The binder covers a surface of helices and loops on a Trm112p-domain-containing protein from Agaricomycetes. This surface mixes hydrophobic side chains, charged groups and exposed backbone available for hydrogen bonding.

Target sequence: MVRLITHNILACHAKGCTSNNFPLQFQDVSIELREAEFNADFLRGFLPRLEWPALVGAARQLGDTSLPEEQPEMIDDEFLQKLHHVLLEIHVEEGAMVCPNCKHVYPISNGIPNMLLAEHEIG

The starting design is a 93-residue minibinder: NKKMQKLIKKLKIYLPILLEDLPAFDRIEVRAAEDDLGEILEFTAYANIDDEEEIEENRKQLPQKIRSILRKKYRFRVYFIHKGKIIARFIHN

Co-folded model of the target and the binder:
């Protein structure tokens, strides 16, 4: 399932693509909103691992502007609820993710990103 | 070393996210290991279904998803386990 938490951890891995290969850019995507169980401890634990500018940029691309431009220092329940929704409840069902550097296309079908490369594309 | 331990802690958090798209596997472990060429990351993925075609489809994706989250070139290997036996191996040098 491609959610924004998924998008936040995936980079291009095509041969020779070693810089400017993250974040992947959504192209021609369809989304679905699906409720997920709220877990504050998980969110607090994951926050230090998030690439915040990539998350905000991706959320905006998918039509959600509720997250602040900069990661807040004080974490309250209102922020965690917004983070929960953006990170875990927006599902990309169809479309693609495209490398901003080499333009390699990673298709998404039925919510699953195809990260396979042809043998000559593997570095 | 401290860099490898930090990477493994990150991977343990990220790997369950990768498995959400690979329903044939319900658990993946990672550790630092060593072979003749030196330090290597070792992943062990456990299949939890009996459908051989679905296992095959899912296992082909896993090394590529691992590469996608490592973001740098690291040597790694993957053992794929089903019913306590190794059914496939992958190595990236």
């Amino acid at each position: 399932m491609v959610r924004l938490i998924t998008h936040n951890i995936l980079a291009c891995h095509a041969k020779g693509c070693t810089s400017n290969n993250f974040p992947l850019q959504f192209q021609d995507v369809s989304i679905e909103l699906r409720e997920a169980e709220f877990n504050a401890d998980f969110l607090r634990g994951f926050l230090p691992r998030l690439e915040w500018p990539a998350l905000v940029g991706a959320a905006r691309q998918l039509g959600d502007t509720s997250l602040p431009e900069e990661q807040p220092e004080m974490i309250d329940d209102e922020f965690l609820q917004k983070l929960h929704h953006v990170l875990l409840e927006i599902h990309v069902e169809e479309g693609a993710m495209v490398c901003p550097n080499c333009k390699h296309v990673y298709p998404i079908s039925n919510g699953i990103p195809n990260m396979l490369l042809a043998e000559h594309e593997i570095g | 070393n401290k860099k490898m331990q930090k990477l493994i802690k990150k991977l343990k958090i990220y790997l369950p996210i990768l498995l959400e798209d690979l329903p044939a596997f319900d658990r993946i472990e990672v550790r630092a290991a060593e072979d003749d060429l030196g330090e290597i990351l070792e992943f062990t993925a456990y299949a939890n279904i009996d459908d051989e075609e679905e296992i095959e489809e899912n296992r082909k994706q896993l090394p590529q998803k691992i590469r996608s989250i490592l973001r740098k070139k690291y040597r790694f290997r993957v053992y794929f386990i089903h019913k306590g036996k190794i059914i496939a191996r992958f190595i990236h040098n």

The binder's first helix lies against target I5, I9 and F46, while its second helix and the following loop reach target A11, H13 and the stretch from P113 to L117. All structures and outcomes here are computed, so experiments could tell a different story. Each trial makes substitutions in the baseline, the best design up to that point.

Trial 1 makes the substitution L18Y, and predicted engagement with the target fades sharply. Binder L18, in the first helix, only grazes target I9 and L10, yet with tyrosine the complex cannot be modelled reliably. A bulky, hydroxyl-bearing ring may not fit the space that leucine occupies.

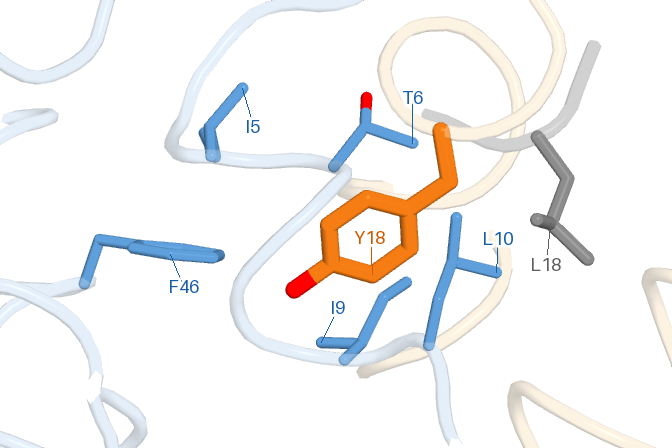
L18Y near target I9, L10 and F46, with the old side chain gray, the new one orange and target residues blue. These views use one predicted model apiece and draw its polar contacts as dashes; some don't hold up in repeat predictions, and the text doesn't count them.

Trial 2 combines K9Q and D21E, and the variant is probably a weaker binder than the baseline. In the first helix, binder K9 brushes target R49, while binder D21 rests against target M1 and hydrogen-bonds to its backbone. The variant has no dependable binding geometry. Glutamate's extra carbon could misplace the acid group, but the effects of the two substitutions cannot be separated.

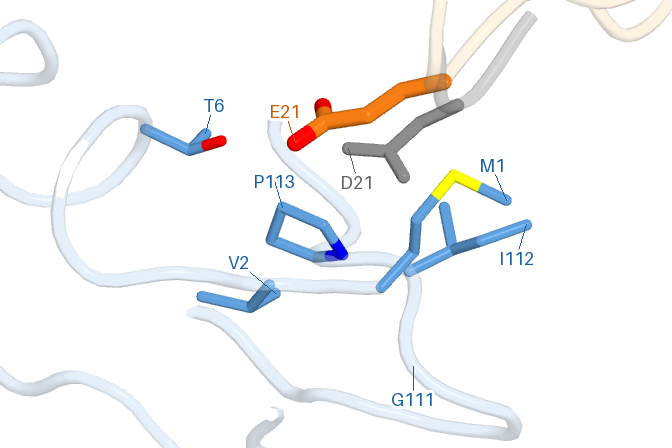
D21E beside target M1, V2 and P113.

Trial 3 introduces S68A, and predicted binding is on par with the baseline. Binder S68, in the second helix, bonds to the backbone of target A11 through both its own backbone and its hydroxyl, and touches target H13. Alanine keeps only the backbone bond, which suggests that the hydroxyl is dispensable. The baseline retains serine.

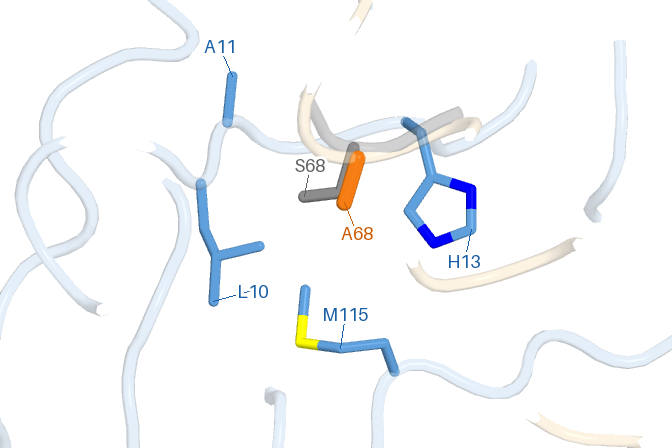
S68A beside target A11 and H13.

Trial 4 tests S68T, under which predicted affinity drops steeply. Threonine preserves the hydroxyl, but no convincing complex forms in the model. Its added methyl group probably crowds a spot where the binder's backbone approaches target A11 closely.

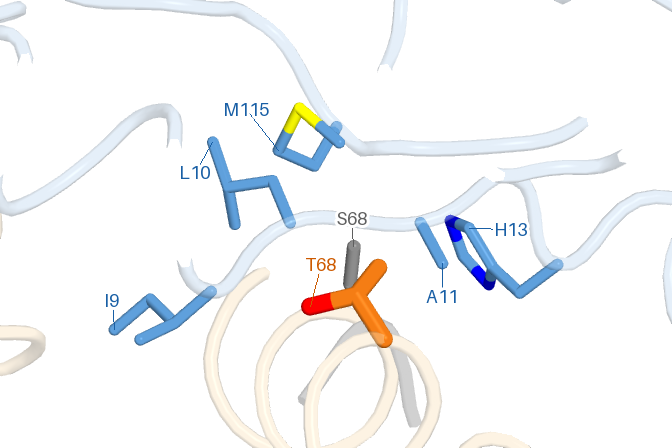
S68T among target L10, A11, H13 and M115.

In trial 5, R71M appears to be a large loss for predicted binding. Binder R71, in the loop after the second helix, lies against target A11 and F22, hydrogen-bonds to the backbone of target N8 and forms a salt bridge with target E51. Methionine offers a long, nonpolar chain without the charge or hydrogen-bond donors, which may explain why the binder's placement becomes uncertain.

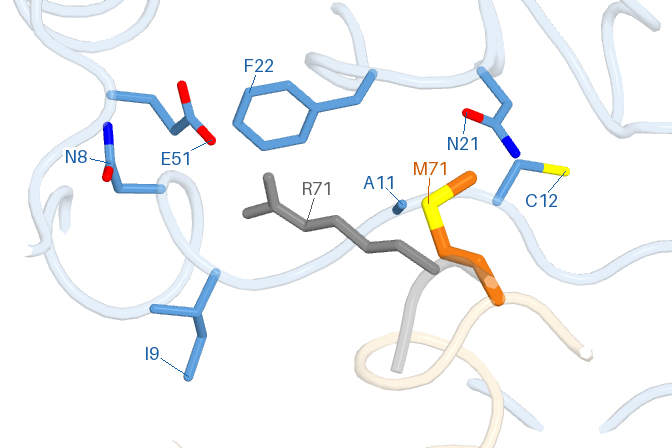
R71M laid onto the earlier design's pose, near target N8, A11, F22 and E51.

Trial 6 pairs L18M with D21E, and modelled engagement weakens greatly. No reliable pose remains to show how binder residue 18 meets target I9 and L10, or residue 21 meets target M1. D21E has now appeared in two unfavorable pairs, which casts suspicion on it without isolating it.

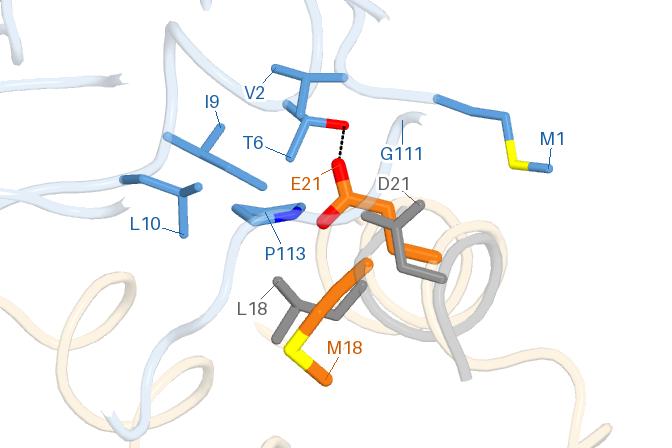
D21E and L18M near target M1, T6, I9 and L10.

Trial 7 makes Q64H, and the variant is predicted to be a much stronger binder than the baseline. Binder Q64, in the second helix, sits among target H13, M115, L116 and L117 and hydrogen-bonds to the L117 backbone. Histidine preserves all of this and also reaches target I122. Its flat ring plausibly fills the site more fully while still offering a polar nitrogen. Q64H enters the baseline.

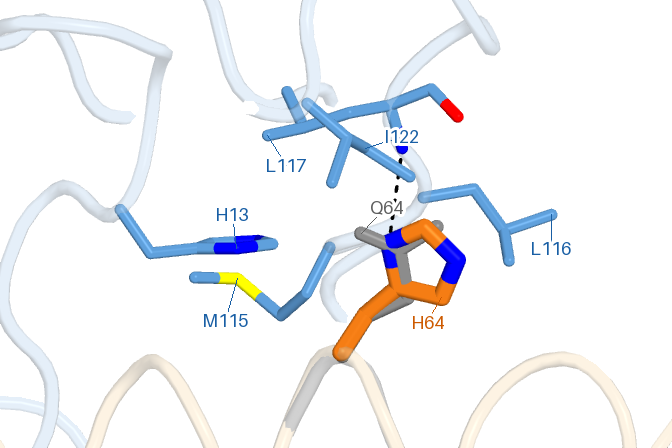
Q64H among target H13, M115, L116, L117 and I122.

Trial 8 combines K10N and R71Q, and binding is likely far looser than the baseline's. Binder K10, in the first helix, makes only glancing contact with target R49. Glutamine at binder position 71 is shorter than arginine and cannot form the salt bridge with target E51. The model finds no trustworthy arrangement, echoing R71M, although K10N may contribute.

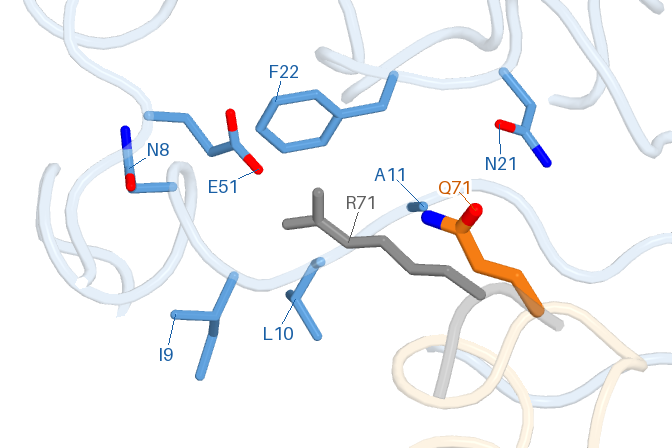
R71Q laid onto the earlier design's pose, near target N8, A11, F22 and E51.

Trial 9 tests S68N, under which computed affinity falls a long way. The serine's bonds to the backbone of target A11 give way to an ill-defined complex. Asparagine can hydrogen-bond, so its greater size is the likelier problem, as with threonine.

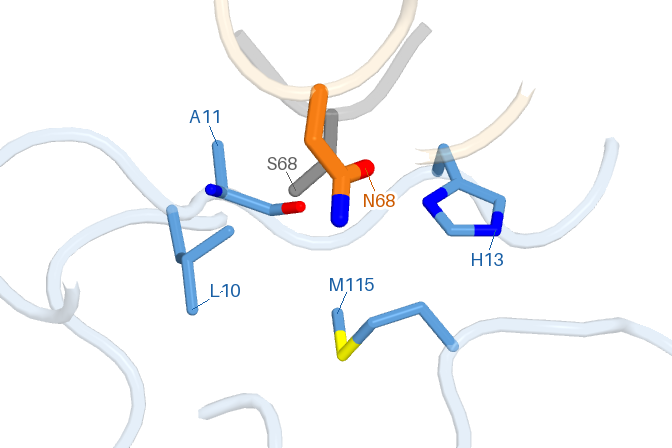
S68N beside target A11, H13 and M115.

In trial 10, S68K with I69M amounts to a heavy predicted loss. Binder I69, in the second helix, normally rests on target I9, but this variant cannot be placed with confidence. A long lysine facing target A11 fits the crowding explanation, though the methionine's share is unknown.

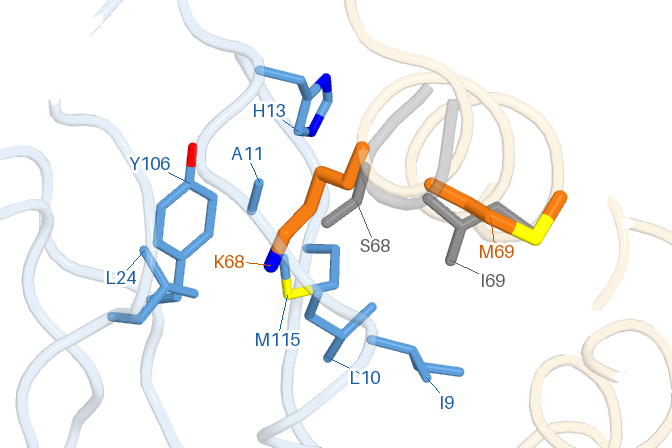
S68K and I69M laid onto the earlier design's pose, near target I9, L10, A11 and H13.

Trial 11 introduces I13L and F90W, and engagement with the target is predicted to intensify. In the first helix, binder L13 contacts target F46 and R49 just as isoleucine does. Binder position 90, in the fourth strand, has no lasting target contact with either ring. Elsewhere, binder I17 gains contact with target T6, and binder K72 meets target H13 and bonds to the backbone of target A14, while binder R71 loses its bond to target N8. The binder may settle a little differently, but neither substitution can take sole credit. Both are carried forward.

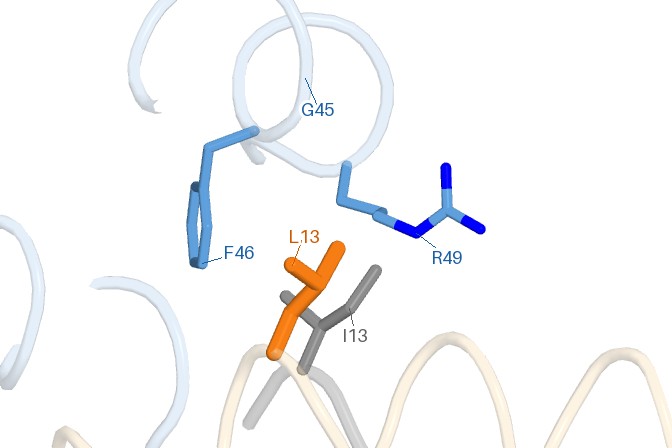
I13L beside target G45, F46 and R49.

Trial 12 pairs K10L with D21I, and against the baseline this is probably a far weaker binder. Binder K10 now rests on target R49, and binder D21 still bonds to the backbone of target M1. Isoleucine's side chain cannot make that bond, and the pose becomes unreliable. Replacing either charged residue with a hydrophobic one could be responsible.

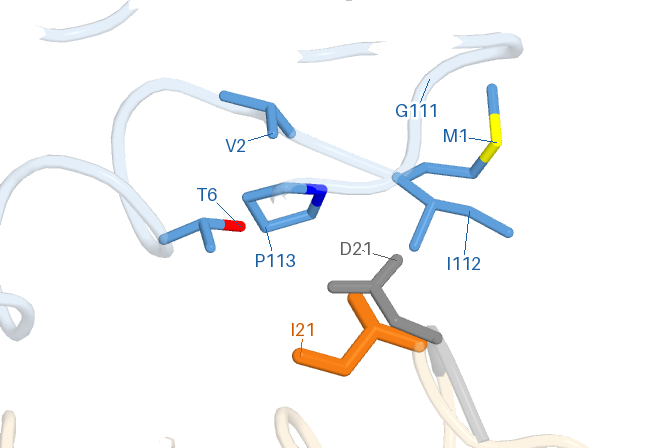
D21I laid onto the earlier design's pose, near target M1, V2 and P113.

Trial 13 combines Y14M and R67L, and predicted binding is looser than the baseline's. In the first helix, binder Y14 lies against target I9 and F46 and bonds to the backbone of target R49, whereas methionine keeps only I9. In the second helix, binder R67 hydrogen-bonds to both the ring and backbone of target H13 and touches target I122, whereas leucine merely rests on H13. Binder K72 also loses its hold on target H13 and A14. New contacts from binder S68 and R71 apparently do not compensate.

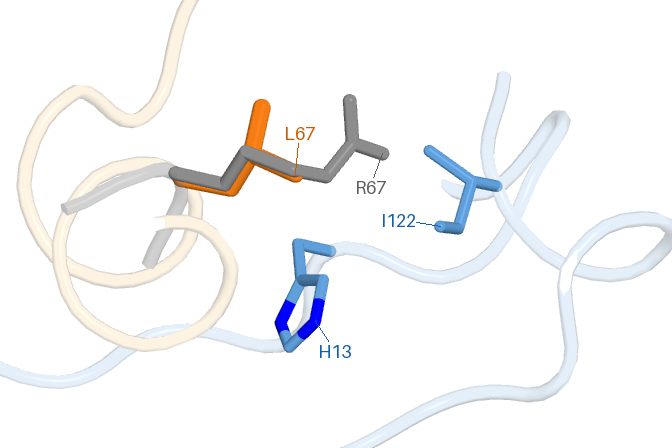
R67L beside target H13 and I122.

Trial 14 makes L13I and K72G, under which predicted affinity goes down. Restoring isoleucine at binder position 13 preserves contact with target F46 and R49. In the loop, binder K72 lies along target H13 and bonds to the backbones of target A14 and C17, while glycine only skims H13. Binder I17 also loses target T6, and binder Q61 its bond to target M115. Losing the lysine is a plausible cause, but the reversal at position 13 may matter too.

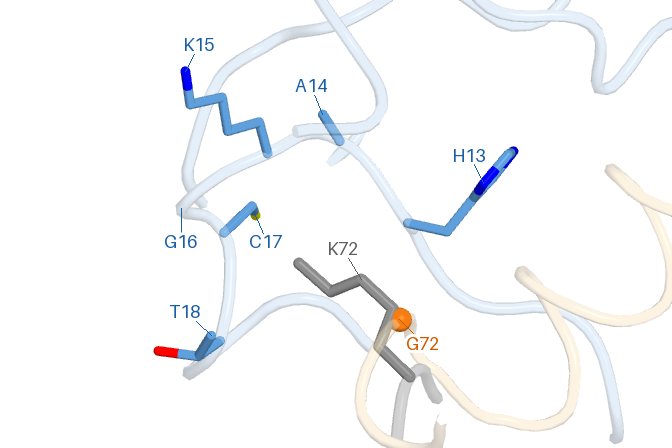
K72G beside target H13, A14 and C17.

In trial 15, K60H with R71I registers as a major loss for modelled binding. Binder position 60, in the second helix, hardly reaches target L116 with either side chain. Isoleucine at binder position 71 gives up arginine's contacts with target A11, F22 and E51, and neighboring binder S68 and K72 lose hydrogen bonds as well. Together with R71M, this suggests that the arginine anchors the loop.

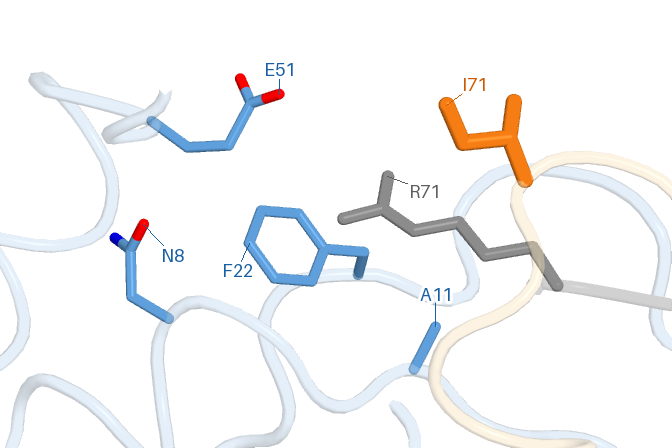
R71I near target N8, A11, F22 and E51.

Trial 16 pairs Y14F with S68Q, and predicted engagement declines steeply, with no well-defined complex. Phenylalanine at binder position 14 lacks the hydroxyl that can bond to the backbone of target R49, while glutamine adds bulk opposite target A11. Earlier results at binder position 68 make crowding a reasonable explanation, but Y14F is not tested alone.

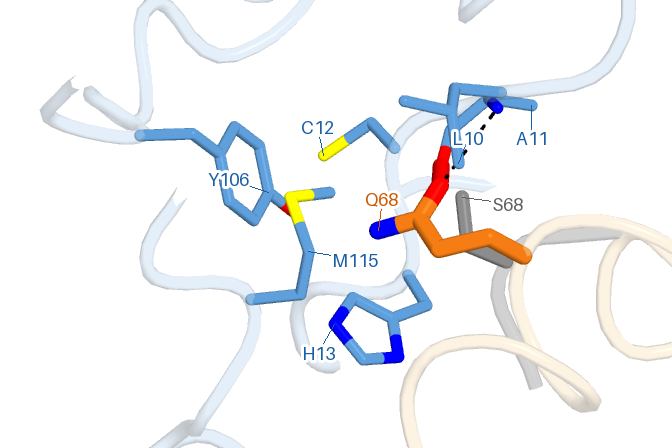
S68Q among target L10, A11, H13 and M115.

Trial 17 tests K65M, and the variant is probably about as good a binder as the baseline. Methionine, in the second helix, keeps lysine's contact with target M115 but loses its bond to the backbone of target P113. Binder E20 and D21 gain contacts, while the salt bridges of binder E20 and R71 and the hydrogen bond of binder Y14 disappear. These shifts may offset one another. The baseline keeps lysine.

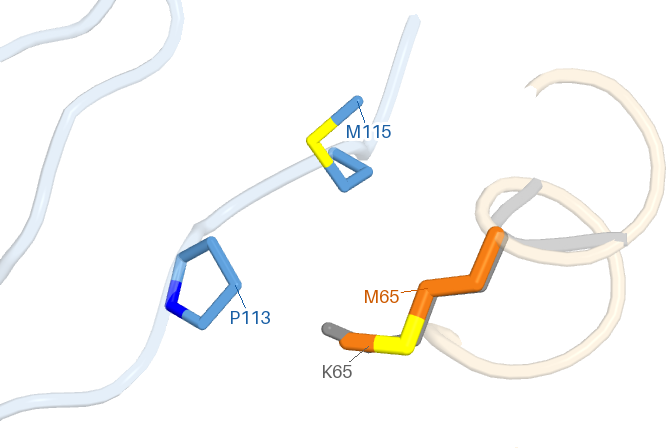
K65M beside target P113 and M115.

Trial 18 introduces I17F, and predicted binding is level with the baseline. Binder I17, in the first helix, nestles against target I5, T6, I9 and F46. Phenylalanine keeps I5 but exchanges the others for target R3, F42 and L88. Binder K10 gains contacts as binder L13 and Y14 lose some, so the larger ring seems to rearrange the packing without improving it. Isoleucine stays.

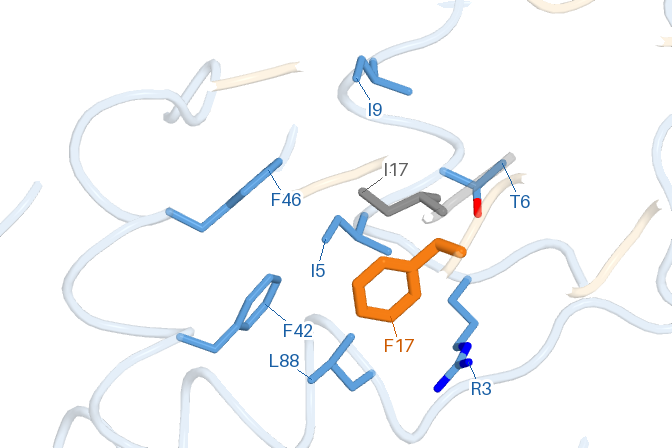
I17F among target R3, I5, I9, F42, F46 and L88.

Trial 19 makes I69E, under which computed affinity falls sharply. Glutamate still touches target I9, binder R71 gains a bond to that residue's backbone, and binder I17 loses target T6. These modest changes hardly explain so large a drop. More likely, the cost comes from placing a charge against a hydrophobic side chain, where it is partly shielded from water.

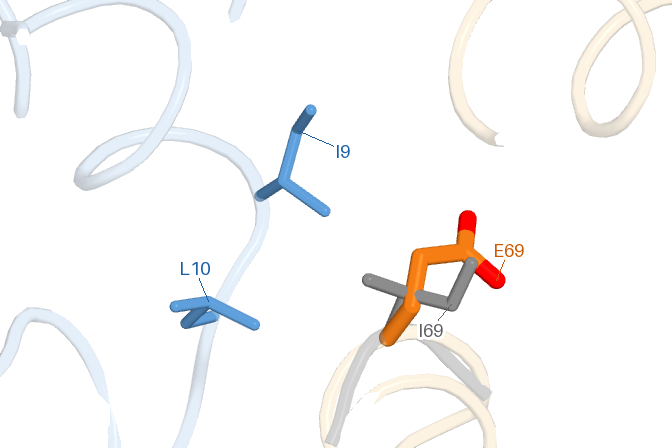
I69E beside target I9 and L10.

The best design overall comes from trial 11 and carries Q64H, I13L and F90W. It has a confidently modelled interface and is predicted to bind far better than the starting design.

Final sequence: NKKMQKLIKKLKLYLPILLEDLPAFDRIEVRAAEDDLGEILEFTAYANIDDEEEIEENRKQLPHKIRSILRKKYRFRVYFIHKGKIIARWIHN

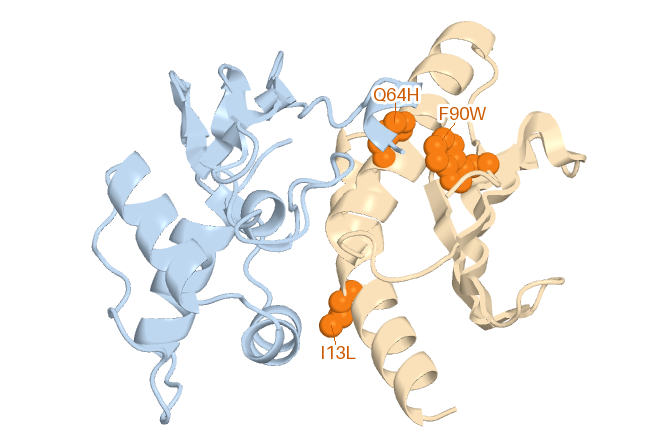
The final complex, with the target pale blue, the binder pale orange and the side chains that differ from the start as orange spheres.

Against this target, the predictions favor hydrophobic packing bordered by well-placed polar groups. Binder L13, Y14, I17 and I69 cover the patch formed by target I5, I9 and F46. Position 17 accepts isoleucine or phenylalanine, while an acid at 69 or tyrosine at 18 is disfavored. The clearest single gain comes from histidine at binder position 64, fitted among target H13, M115 to L117 and I122. Leucine at 13 and tryptophan at 90 are supported only as a pair.

The predictions also favor serine or alanine at binder position 68, with anything larger best avoided beside target A11, and arginine at 71, reaching target F22 and E51. Position 65 accepts either lysine or methionine against target M115. Binder Y14, D21, R67 and K72 all hydrogen-bond to the target's backbone and appear worth keeping, although the evidence for each comes from paired substitutions.